Fitting a helical minibinder to an ester cyclase

The site on this Planctomonas ester cyclase posed a problem of mixed chemistry. Nonpolar side chains, which favor burial, lay among charged groups, which are costly to take out of water without a partner. A 73-residue minibinder had to accommodate both.

Target sequence: MSRDETTQLMNAYFEALLNGGDFAQYYAPDILWTTMETGDTMRGRDAVRSFIVALHTRMFDAHPEMRHLAVGDGVAAVEMVFVGTHIGDFGGVPASGSRVRLPYTVFYDVTEAGITELRAYVSIRALIDQISGPRSEPGPASTSVN

Starting binder: MEDDDTAIIDEFIRYLRENGLYDELRRNPSFDVVSRFLSEFRDSDSLSDDDKEFLEEDYAVIVFMVLARLRSQ

All structures and binding outcomes here were predicted from models of the complex, and none was measured. The starting binder had no reliable placement on the target. Each step altered the working design, the best found so far, and edits were carried forward only where stated.

D58R, in the binder's fourth helix, was predicted to reduce affinity relative to the start. Neither version settled convincingly on the target, so no contact explained the effect of reversing this charge.

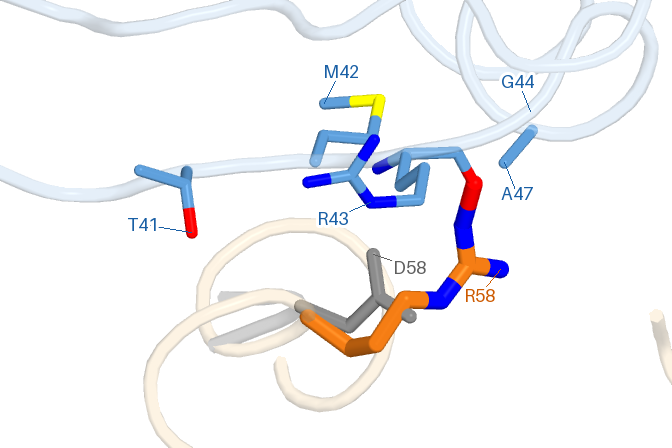
D58R near target Thr41, Met42 and Arg43, with the old binder overlaid on the new pose, the old side chain gray, the new one orange and target residues blue. Each close-up shows one of several predicted models, with close polar atoms joined by dashes; the text follows the consensus of the predictions, so the two can differ.

When F31Y and F54Y were introduced, the predicted verdict was improvement. The binder now had a defined position, with Tyr31, in its third helix, lying against target strand residues Asp40, Thr41 and Met42. Tyr54 made no lasting contact, but neither added hydroxyl could be credited alone. Both edits entered the working design.

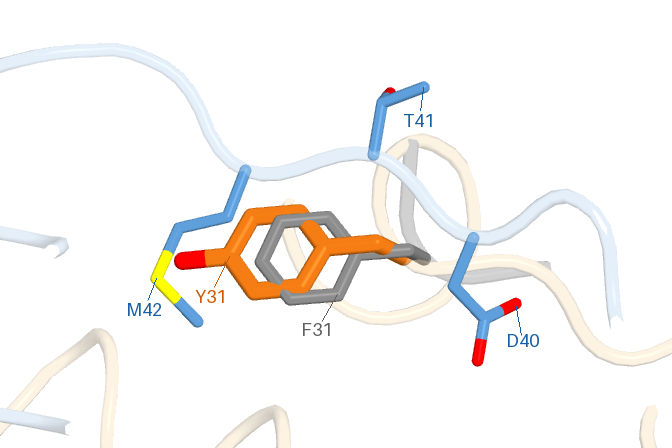
F31Y beside target Asp40, Thr41 and Met42.

With M1D and V61A, modelled affinity fell, and the placement became uncertain. Binder Met1 had only grazed target Arg58, whereas Val61, in the fourth helix, had rested on target Ser50 and Ala54. Shortening the valine may have left a gap, although the terminal edit could have contributed.

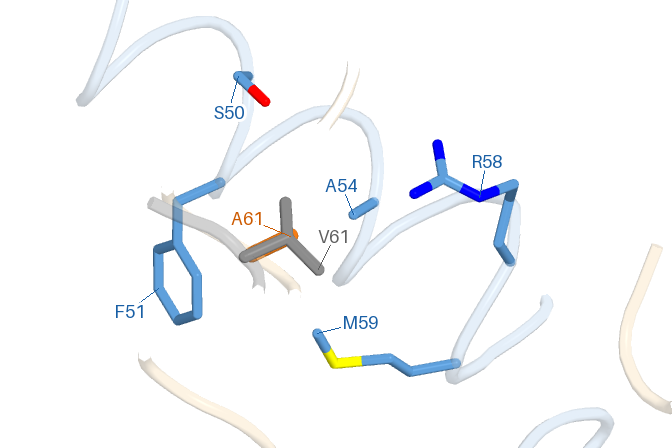
V61A near target Ser50, Phe51 and Ala54.

D32Y and L67K were predicted to reduce affinity sharply, leaving no dependable complex. Binder Asp32 had brushed target Thr41, and Leu67 had leaned on target Asp40. Lysine might seem a natural partner for that acid, but any attraction apparently failed to offset the loss of leucine or the new ring at 32.

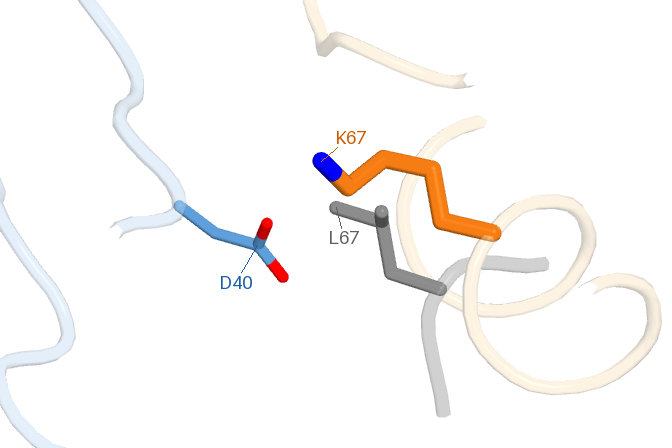
L67K beside target Asp40.

When Q73N was introduced, the computed verdict was essentially no change, and Gln73 stayed. Neither amide at the binder's C-terminus engaged the target consistently.

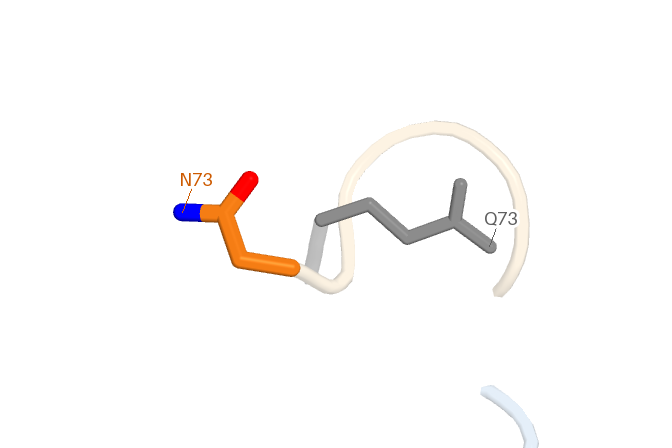
Q73N, with no target residue close enough to draw.

With D58Y and F64L, predicted affinity fell steeply and the binding mode was no longer clear. Binder Asp58 had formed a salt bridge with target Arg58, while Phe64 had nestled against target Phe51, Phe90 and Ile124. The pair removed both a charge partner and an aromatic ring suited to that nonpolar patch, and either loss could have been responsible.

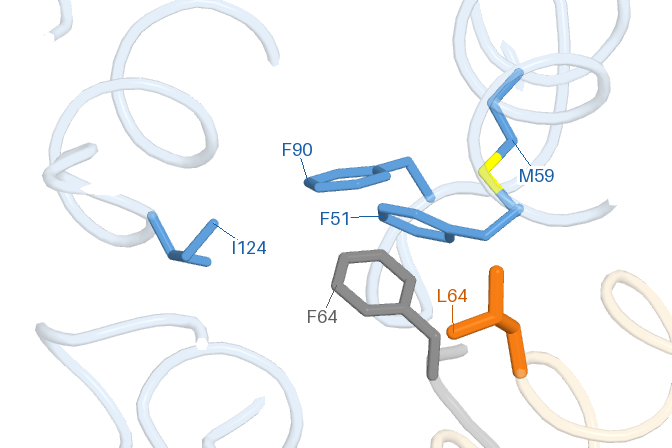
F64L among target Phe51, Met59, Phe90 and Ile124.

V61L and R69H were predicted to weaken binding greatly, again without a trustworthy placement. Leucine may have crowded binder Val61's place beside target Ser50 and Ala54. Histidine, shorter and mostly neutral, was a poor substitute for Arg69, which had paired with target Asp89 and lain along loop residues Gly91 and Gly92. The two effects could not be separated.

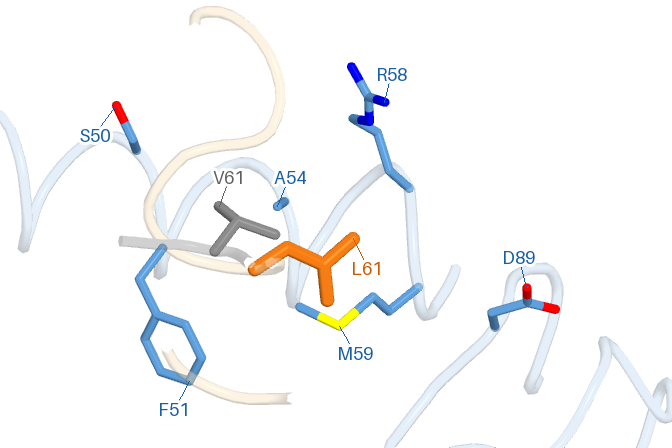
V61L near target Ser50, Phe51 and Ala54.

When R71S was introduced, the predicted verdict was severe impairment. Binder Arg71, late in the fourth helix, had lain against target Thr38 and formed a salt bridge with Asp40. Serine offered neither the reach nor the charge, and this edit alone left the binder without a clear position.

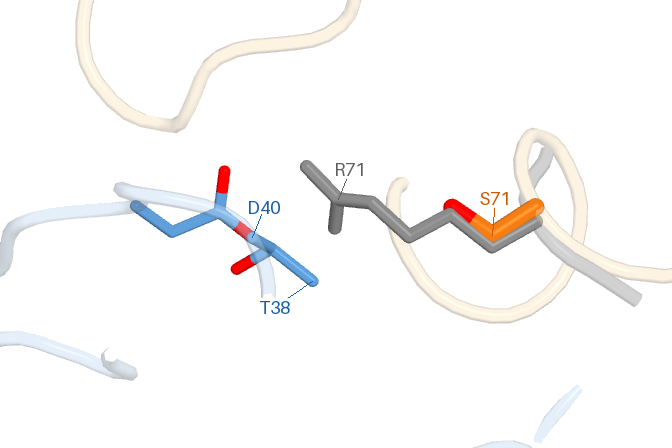
R71S near target Thr38 and Asp40, with the variant overlaid on the earlier design's pose.

With Y31S, modelled affinity rose markedly. The tyrosine had spread across target Asp40, Thr41 and Met42, whereas the serine kept the Asp40 contact and hydrogen-bonded to the Thr41 backbone. A small polar group seemed to suit this strand's exposed backbone better than a bulky ring. Ser31 was carried forward.

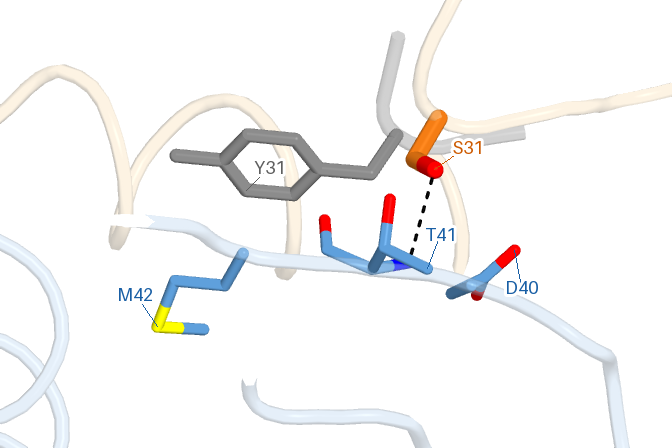
Y31S beside target Asp40, Thr41 and Met42.

A60T, compared with this new working design, was predicted to reduce affinity. Binder Ala60, in the fourth helix, had touched target Ala47, and threonine reached Met42 as well. The added contact brought no benefit, perhaps because the space was tight and a beta-branched residue is less comfortable in a helix.

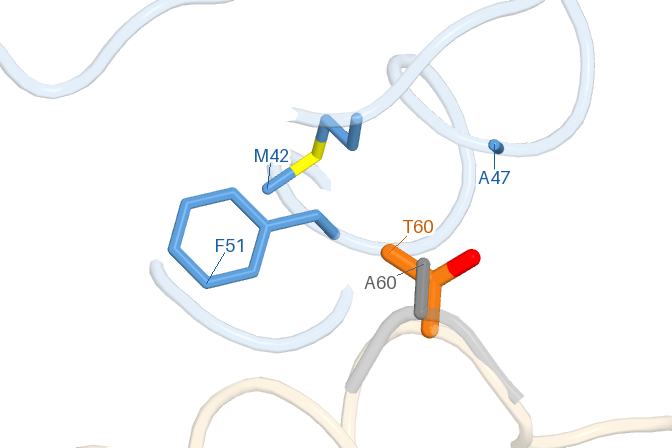
A60T near target Met42, Ala47 and Phe51.

When D58M and M65L were introduced, the computed verdict was major impairment, with no credible docking. The binder gave up Asp58's salt bridge to target Arg58, along with Met65's fit against target Met59, Asp89 and Phe90. Branched leucine may not have followed that surface as flexible methionine did, though the lost charge could equally have explained the result.

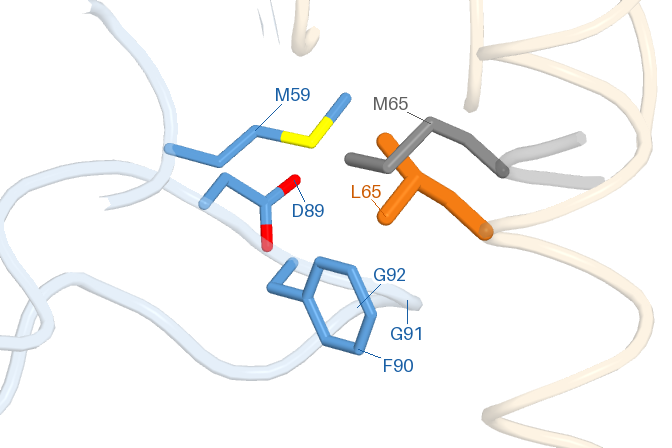
M65L near target Met59, Asp89 and Phe90, with the variant overlaid on the earlier design's pose.

With A60Y, predicted affinity fell. Like threonine, the tyrosine touched target Met42 as well as Ala47. Elsewhere, binder Val61 gained contact with target Phe51, but binder Asp5 lost its salt bridge to target Arg58, suggesting that the extra bulk had shifted the binder.

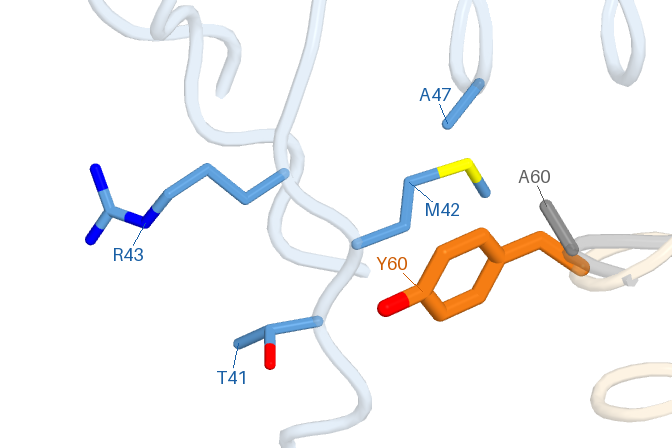
A60Y near target Met42 and Ala47.

R71Q was predicted to reduce affinity substantially. Glutamine still lay against target Thr38, but offered Asp40 a neutral hydrogen bond in place of the salt bridge, and a new contact between binder Met1 and target Arg58 did not compensate. Charge at 71 appeared to matter beyond hydrogen bonding alone.

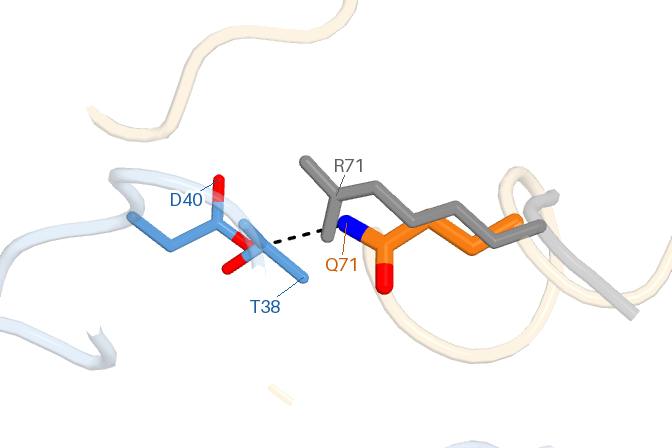
R71Q beside target Thr38 and Asp40.

When S72Y was introduced, the predicted verdict was a large improvement. The serine, at the end of the binder's fourth helix, had only skimmed target Gly91. Tyrosine reached a target helix and settled against Ile124, Arg125 and Ile128, probably covering nonpolar surface that serine had left exposed. Tyr72 joined the working design.

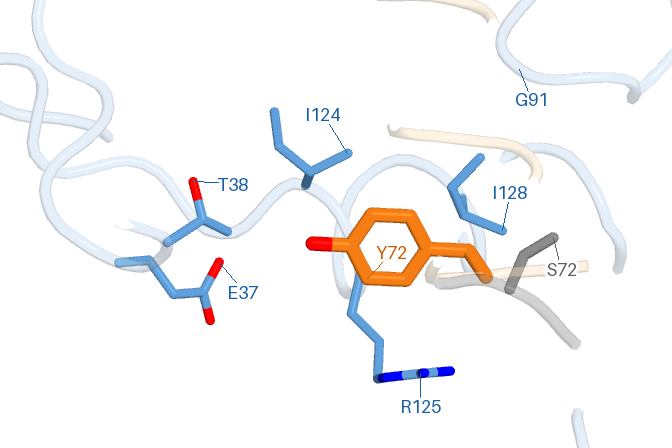
S72Y near target Gly91, Ile124, Arg125 and Ile128.

With A60H and R71M, computed affinity dropped sharply. Histidine touched target Met42 and Ala47, as Ala60 by now did, and methionine kept the Thr38 contact but lost the Asp40 salt bridge. Binder Ser31 traded its hydrogen bond to the Thr41 backbone for one to Asp40, Tyr72 gained one to target Glu37, and Asp58 lost one to target Ser50. Both edits resembled earlier setbacks, so neither could take all the blame.

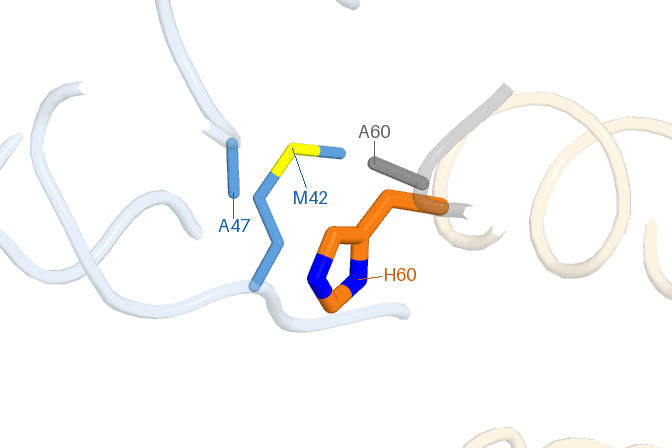
A60H beside target Met42 and Ala47.

Y72Q was predicted to reduce affinity. Glutamine left target Ile124, Arg125 and Ile128 and hydrogen-bonded to the Gly91 backbone instead, while several other contacts rearranged. As with serine, a polar side chain here seemed worth less than a ring covering the isoleucines.

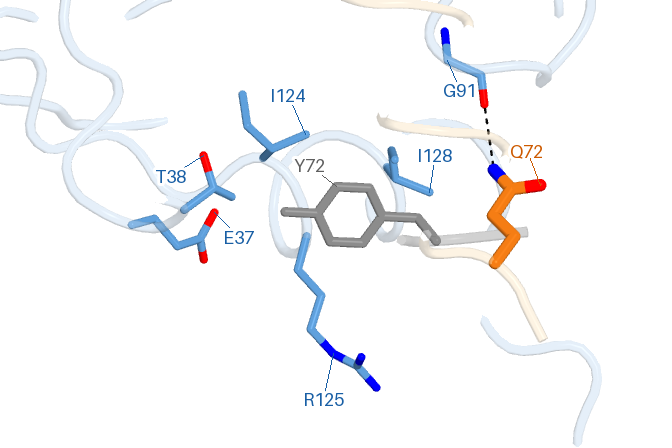
Y72Q near target Gly91, Ile124, Arg125 and Ile128.

When R42Y and R69D were introduced, the modelled verdict was impairment. Binder position 42, in the third helix, stayed clear of the target either way. Arg69 had lain along target Gly91 and Gly92, but aspartate lost that hold, and binder Met65 also parted from Gly91. A short acid near target Asp89 was a plausible cause, though it was not tested alone.

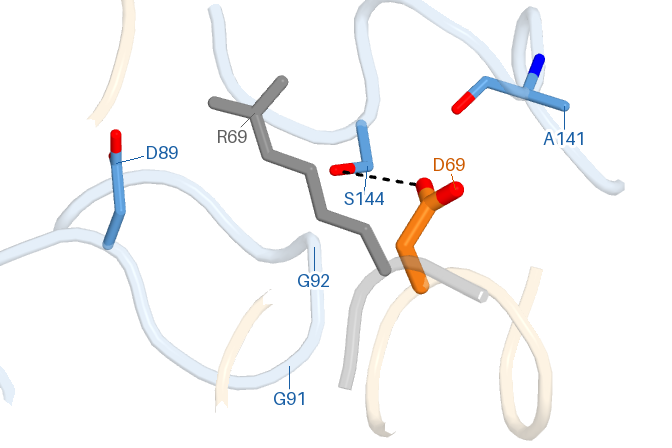
R69D near target Asp89, Gly91 and Gly92.

With D10K, predicted affinity fell steeply, although neither residue at this position in the binder's first helix held any steady contact with the target. Binder Tyr72 gained a hydrogen bond to target Glu37, but Ser31 lost its hold on Asp40 and Thr41, and Leu67 left Asp40. The effect was presumably indirect, and the contacts did not reveal its origin.

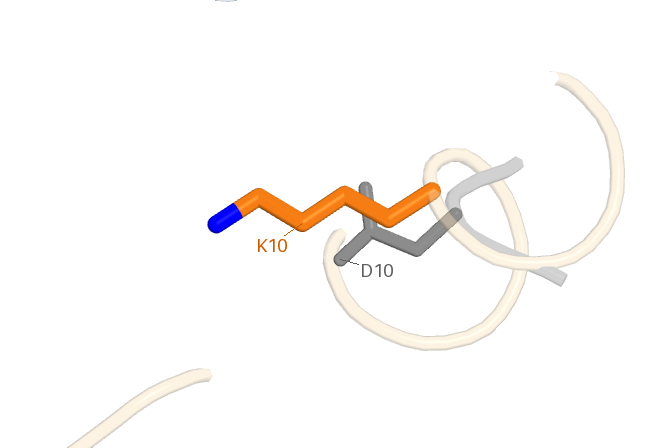
D10K, with no target residue close enough to draw.

R71Q, now tried with Tyr72 present, was predicted to reduce affinity greatly. Glutamine again kept the target Thr38 contact and replaced the Asp40 salt bridge with a hydrogen bond. Tyr72 gained a hydrogen bond to target Glu37, but apparently could not make up for the missing charge.

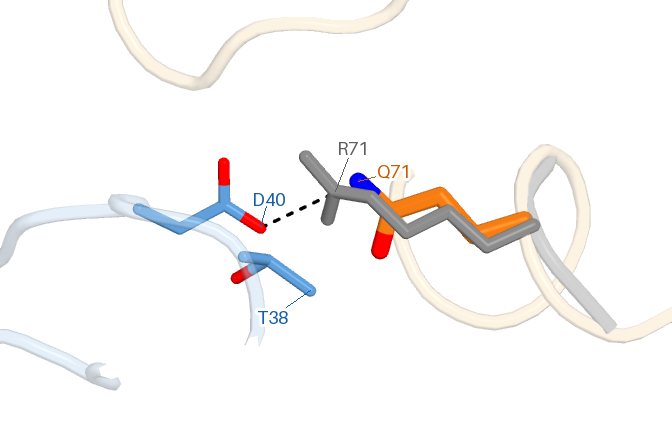
R71Q beside target Thr38 and Asp40.

The best design overall differed from the start by F31S, F54Y and S72Y. It had a confidently modelled interface and was predicted to bind far better than the starting binder.

Final binder: MEDDDTAIIDEFIRYLRENGLYDELRRNPSSDVVSRFLSEFRDSDSLSDDDKEYLEEDYAVIVFMVLARLRYQ

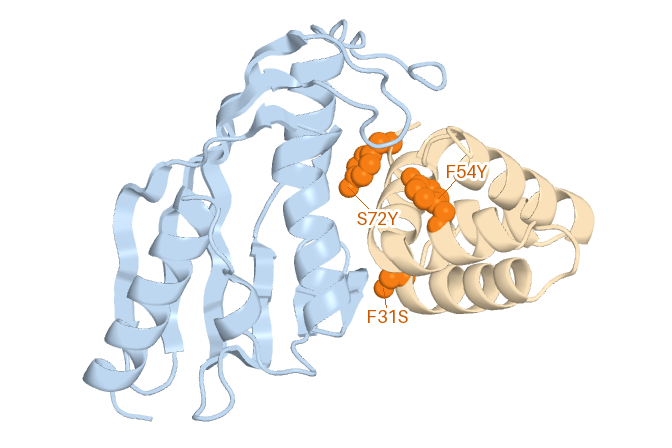
The final complex, with the target pale blue, the binder pale orange and side chains that differ from the start as orange spheres.

The predictions favored an interface carried mainly by the binder's fourth helix. Single edits gave the clearest preferences: arginine at 71 to pair with target Asp40, tyrosine at 72 to cover target Ile124, Arg125 and Ile128, and small alanine at 60 against target Met42 and Ala47. In the third helix, serine at 31 was preferred for meeting the target Thr41 backbone.

The remaining support came from paired edits or contacts alone, and was less certain. It favored binder Phe64 and Met65 on the nonpolar surface around target Phe51, Met59 and Phe90, Val61 by target Ala54, Leu67 by target Asp40, Arg69 along the glycine loop, and acids at 5 and 58 facing target Arg58. The models argued against neutralizing 71, enlarging 60, putting a ring at 31, replacing the ring at 72 with a small or flexible polar group, and reversing the charge at 10, even though that position lay outside the interface.